Engineer: An aspartate sits among a methionine and two tyrosines on a helix of our target, an AsnC family transcriptional regulator from Lentibacter. That helix and a nearby strand form most of the site for a 66-residue minibinder.

The target sequence is: MDRKVLRQLQRDCDISLDMLSLEIGLSRNACWRRIKHMQDAGLIRKRVALLDAPKLGLGLTVYIQVRAEKHAAGWSAAFARATRSIPEITGVFRMSGDLDYLIRAHVADMAGYDRLYQKMIAEVSMADVSASFVMESIKDTTELPI

The starting binder is: SAEIITAILDLALEVKERYNSPLAINIRRNKDGKMLATIKTISGRYKVRIYVNERTGAIRIEEEEN

How do the two fit together?

Analyst: The binder's first strand pairs with the target's strand at Val129 and Ala131, while its first helix rests against target Met110 and Asp114. All structures and binding outcomes here are computed predictions, not measurements. Each mutant is compared with the parent, the best design up to that point.

Engineer: What does I5L do in the binder's first helix?

Analyst: Predicted binding is improved. Leucine keeps isoleucine's contacts with target Met110 and Asp114 and also reaches Tyr113, probably because it branches farther from the backbone. Binder Ala2 gains contact with target Ala111 and a backbone hydrogen bond to Asp114. This mutant becomes the parent.

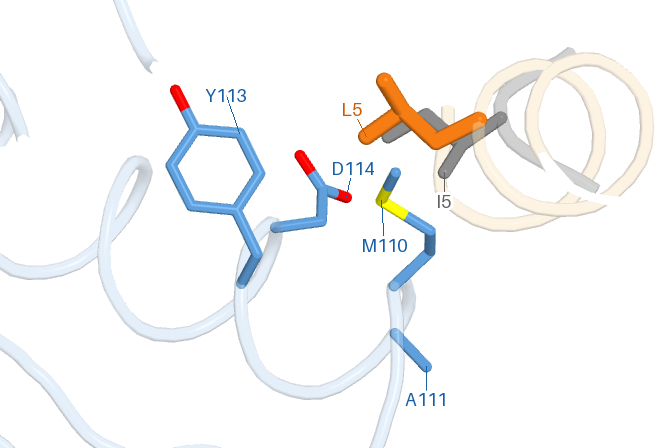
I5L beside target Met110, Ala111, Tyr113 and Asp114, with the old side chain gray, the new one orange and target residues blue. Only one of the repeated predictions is pictured each time, with dashes for its possible hydrogen bonds; the discussion ignores those that don't recur across predictions.

Engineer: And I27M/R55D?

Analyst: Computed binding goes down sharply. On the binder's strand, Met27 keeps the backbone bond to target Ala131 and the contact with Phe133. It also touches target Tyr113, which binder Leu5 loses, and Ala2 gives up its hydrogen bond. Binder position 55, in a loop, has no lasting target contact either way. Crowding by methionine is plausible, but the two substitutions aren't separated.

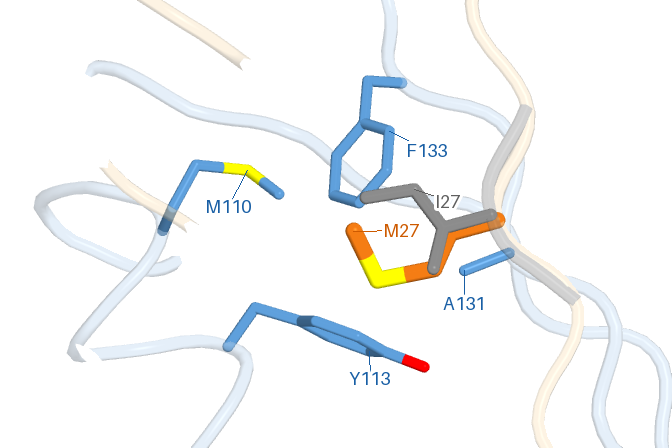
I27M with target Met110, Tyr113, Ala131 and Phe133.

Engineer: How does A2R/K31H fare?

Analyst: It is predicted to bind more weakly. Arg2, on the binder's helix, forms a salt bridge with target Asp114 but lies close to the similarly charged Arg115. In the binder's loop, where lysine leans on target Glu69, His31 hydrogen-bonds to it and to the Ala127 backbone. Repulsion may outweigh the new bonds, though either substitution could be responsible.

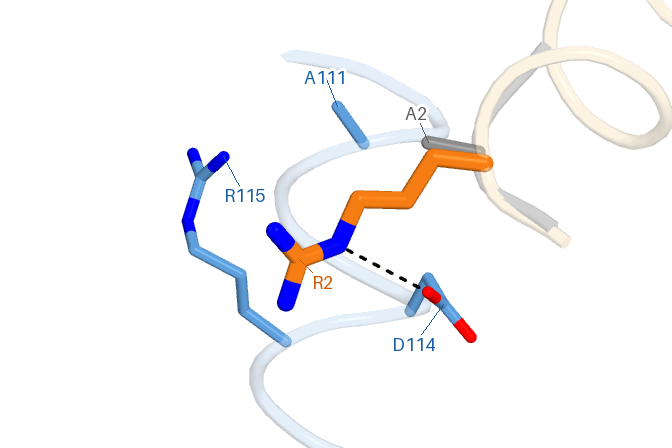
A2R with target Ala111, Asp114 and Arg115.

Engineer: What about R29Y, on the binder's strand?

Analyst: The predicted effect is strongly negative. Tyrosine still lies against target Tyr117 and keeps the backbone bond to Val129, but a neutral ring cannot replace arginine's salt bridge to Asp114, which is the likely cost. Binder Leu5 also loses target Tyr113.

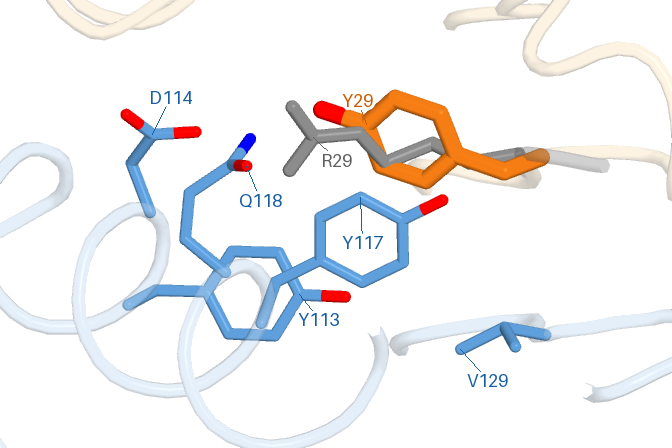
R29Y with target Tyr113, Asp114, Tyr117, Gln118 and Val129.

Engineer: And I27Y?

Analyst: That mutant is far less likely to bind, by the model. Isoleucine sits against target Phe133, whereas the tyrosine version cannot be placed reliably, so its contacts are unknown. The ring may be too bulky, but that is an inference.

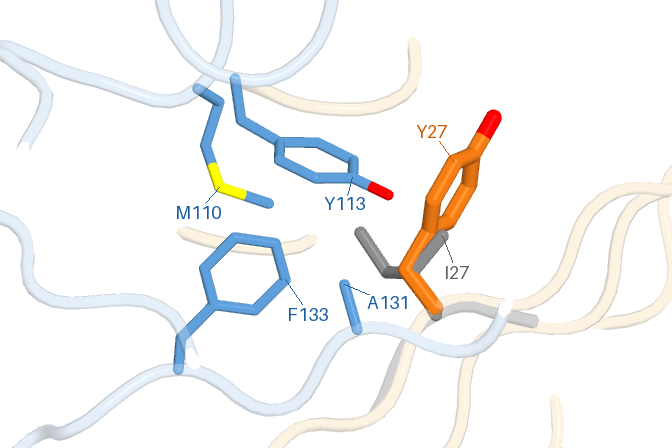
I27Y with target Met110, Tyr113, Ala131 and Phe133.

Engineer: What happens with L9Y, on the first helix?

Analyst: Computed binding goes up, and Tyr9 is carried forward. Both side chains touch target Met110, and binder Lys31 loses its contact with target Glu69, so the contacts don't explain the gain. A broad aromatic ring may simply cover the methionine better.

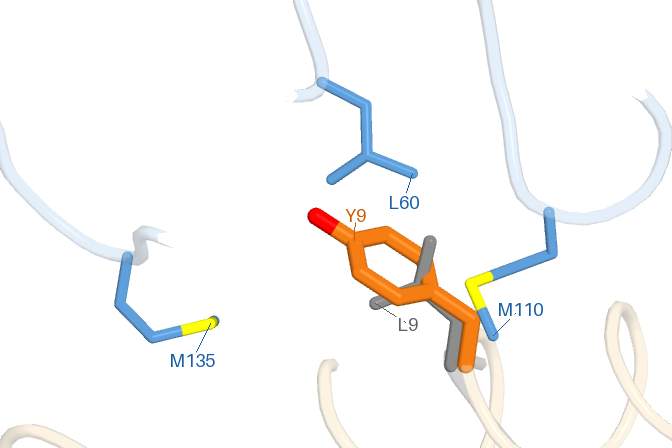
L9Y with target Leu60, Met110 and Met135.

Engineer: How about L23V/N30K, both on the first strand?

Analyst: The pair is predicted to bind more tightly and joins the parent. Binder position 23 only grazes target Met135, before and after. Asn30 just brushes target Tyr117 and Ala127, while Lys30 settles against Asp128, whose negative charge should suit it. Binder Arg29 gains target Tyr113, and Lys31 hydrogen-bonds to target Ser125 and the Ala127 backbone. In exchange, binder Ile25 loses a backbone bond to target Phe133, and Ile27 a contact with Met110. The gains cluster near position 30, but neither substitution is tested alone.

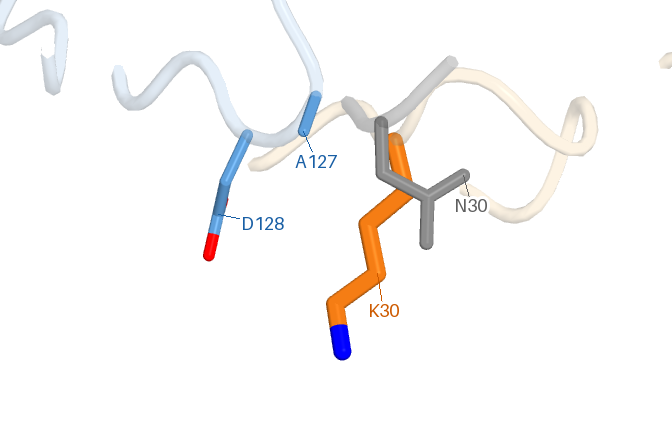
N30K with target Ala127 and Asp128.

Engineer: What does I25L do on that strand?

Analyst: Predicted binding is essentially unchanged, so the parent keeps isoleucine. Leucine stays against target Phe133 and restores the backbone bond there, but leaves Met135, which binder Val23 picks up. Binder Tyr9 gains target Leu60, while Ala2 loses its hydrogen bond. These trades seem to cancel.

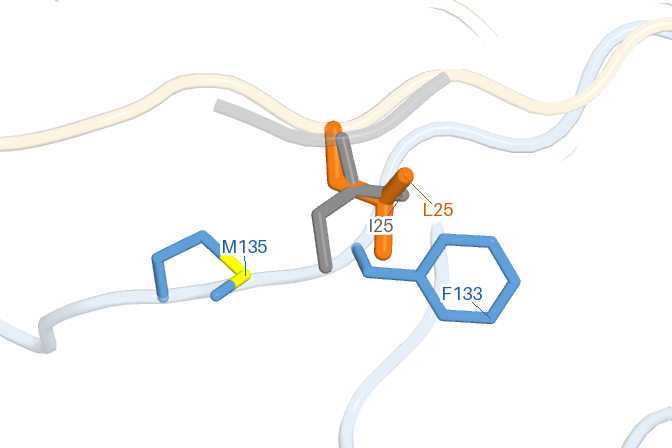
I25L with target Phe133 and Met135.

Engineer: And I27R?

Analyst: Predicted binding is greatly reduced. The backbone bond to target Ala131 survives, but the side chain leaves Phe133 for Tyr113, and binder Arg29 loses both Tyr113 and its salt bridge to Asp114. A long, charged residue appears to fit this nonpolar spot poorly and to disturb its neighbor.

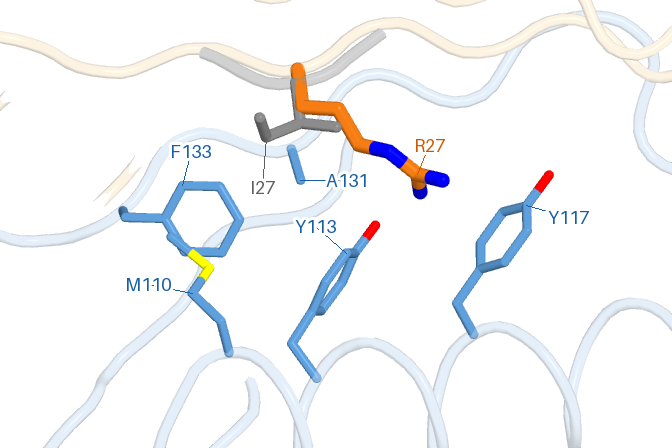
I27R with target Met110, Tyr113, Tyr117, Ala131 and Phe133.

Engineer: What comes of S43D?

Analyst: The predicted effect is about neutral, and the parent stands. Neither serine nor aspartate in this binder loop holds a contact with the target, so the added charge presumably has little to act on.

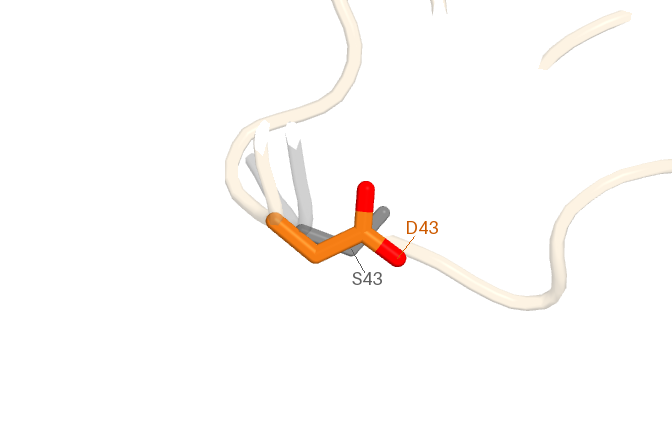
S43D, with no target residue near enough to draw.

Engineer: How does I27V compare?

Analyst: Computed binding stays about level, and isoleucine is retained. Valine preserves the backbone bond to target Ala131 and the contact with Phe133, although binder Arg29 loses target Tyr113. Like isoleucine, valine is nonpolar, beta-branched and well suited to a strand, which may be what this position needs.

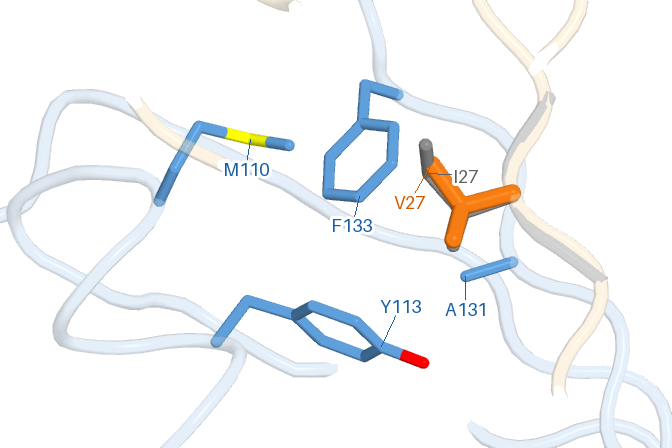
I27V with target Met110, Tyr113, Ala131 and Phe133.

Engineer: Back on the helix, what about L5H?

Analyst: It is predicted to bind more weakly. Histidine touches target Met110, Tyr113 and Asp114 just as leucine does, so its own contacts don't account for the drop. A polar ring may suit this largely hydrophobic patch less well, and binder Arg29 also slips off Tyr113.

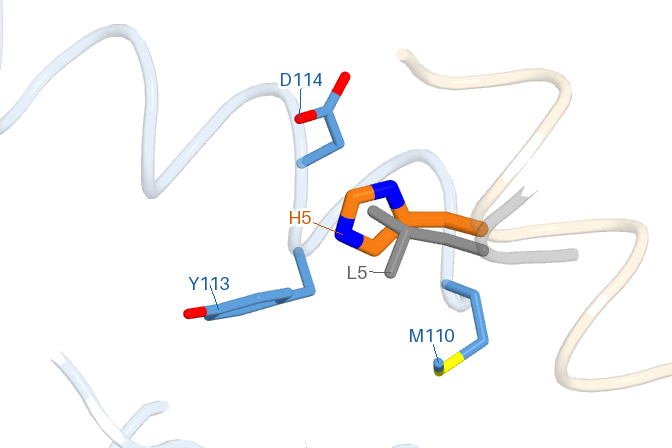
L5H with target Met110, Tyr113 and Asp114.

Engineer: And R29I?

Analyst: Computed binding falls steeply. Isoleucine keeps target Tyr117 and the backbone bond to Val129, but loses Tyr113 and the Asp114 salt bridge. Binder Leu5 loses Tyr113 too. Since aromatic and aliphatic replacements both do badly, arginine's charge and reach probably matter here.

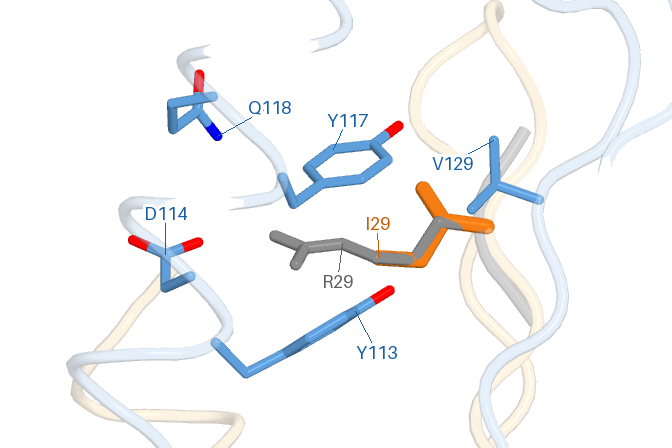
R29I with target Tyr113, Asp114, Tyr117, Gln118 and Val129.

Engineer: What is the effect of L5D?

Analyst: The predicted effect is negative. Of leucine's target contacts, aspartate keeps only Met110, and it puts a negative charge beside Asp114. Binder Arg29 loses its salt bridge to that residue as well. Repulsion and poorer packing probably both contribute.

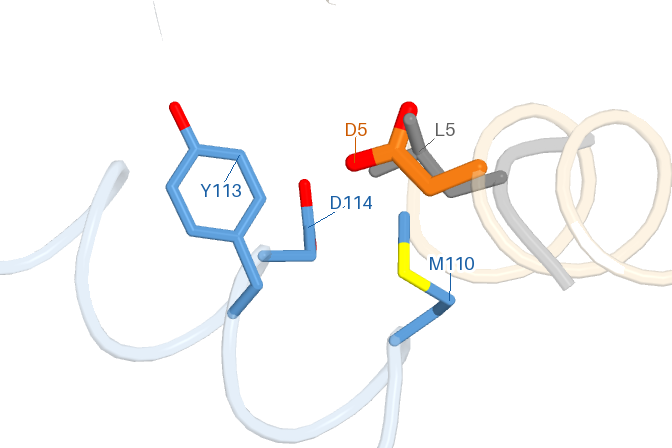
L5D with target Met110, Tyr113 and Asp114.

Engineer: How does L5V/I27H do?

Analyst: It is less likely to bind, by the model. The shorter Val5 touches target Met110 but no longer Tyr113 or Asp114. Binder His27 keeps the backbone bond to target Ala131 and the contact with Phe133, though it brings polarity to a nonpolar surface. Either substitution, or both, could carry the cost.

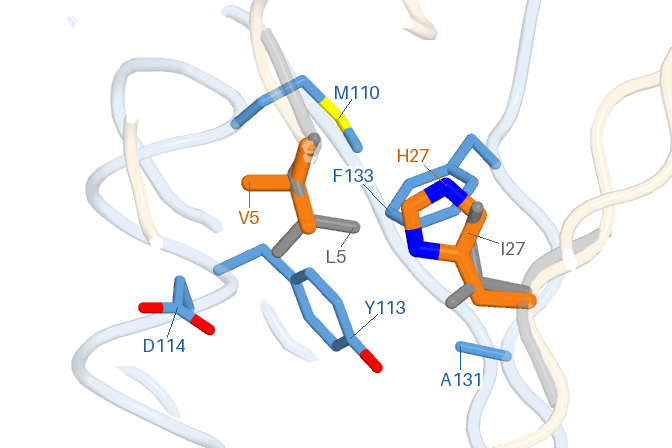
L5V/I27H with target Met110, Tyr113, Asp114, Ala131 and Phe133.

Engineer: And L5A?

Analyst: Predicted binding is reduced. Alanine retains target Met110 but cannot reach Tyr113 or Asp114, and binder Arg29 also loses Tyr113. A methyl group seems too small for the space that leucine fills.

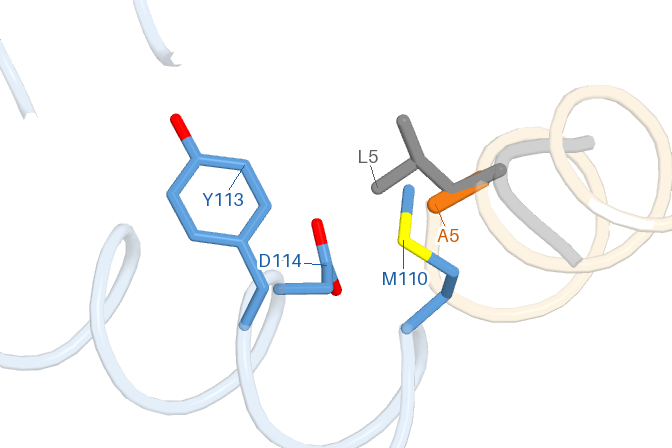
L5A with target Met110, Tyr113 and Asp114.

Engineer: Which design ranks highest overall?

Analyst: The I5L/L9Y/L23V/N30K mutant, which is predicted to bind far more tightly than the start and has a confidently modelled interface.

Its sequence is: SAEILTAIYDLALEVKERYNSPVAINIRRKKDGKMLATIKTISGRYKVRIYVNERTGAIRIEEEEN

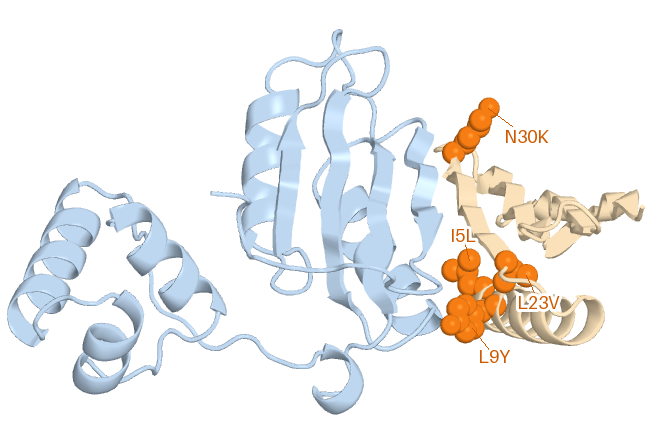
The whole final complex, with the target pale blue, the binder pale orange and the side chains that differ from the start as orange spheres.

Engineer: So what does this target want from a binder?

Analyst: The predictions favor a strand that pairs with the target's backbone, through binder positions 27 and 29 and on into the loop at 31. Along it, Ile25 covers target Phe133 and Met135, Asn26 hydrogen-bonds to target Ser130 and Ser132, and position 27 offers Phe133 a compact isoleucine or valine. Positive side chains meet the target's acids: above all Arg29 at Asp114, with Arg28 and Lys30 at Asp128, and Lys31 at Glu69.

On the binder's helix, they favor leucine at 5, spanning target Met110, Tyr113 and Asp114, and tyrosine at 9 over Met110. They disfavor small, polar or acidic residues at 5, long or bulky ones at 27, and giving up the salt bridge at 29. With less certainty, they also argue against a positive charge beside target Arg115.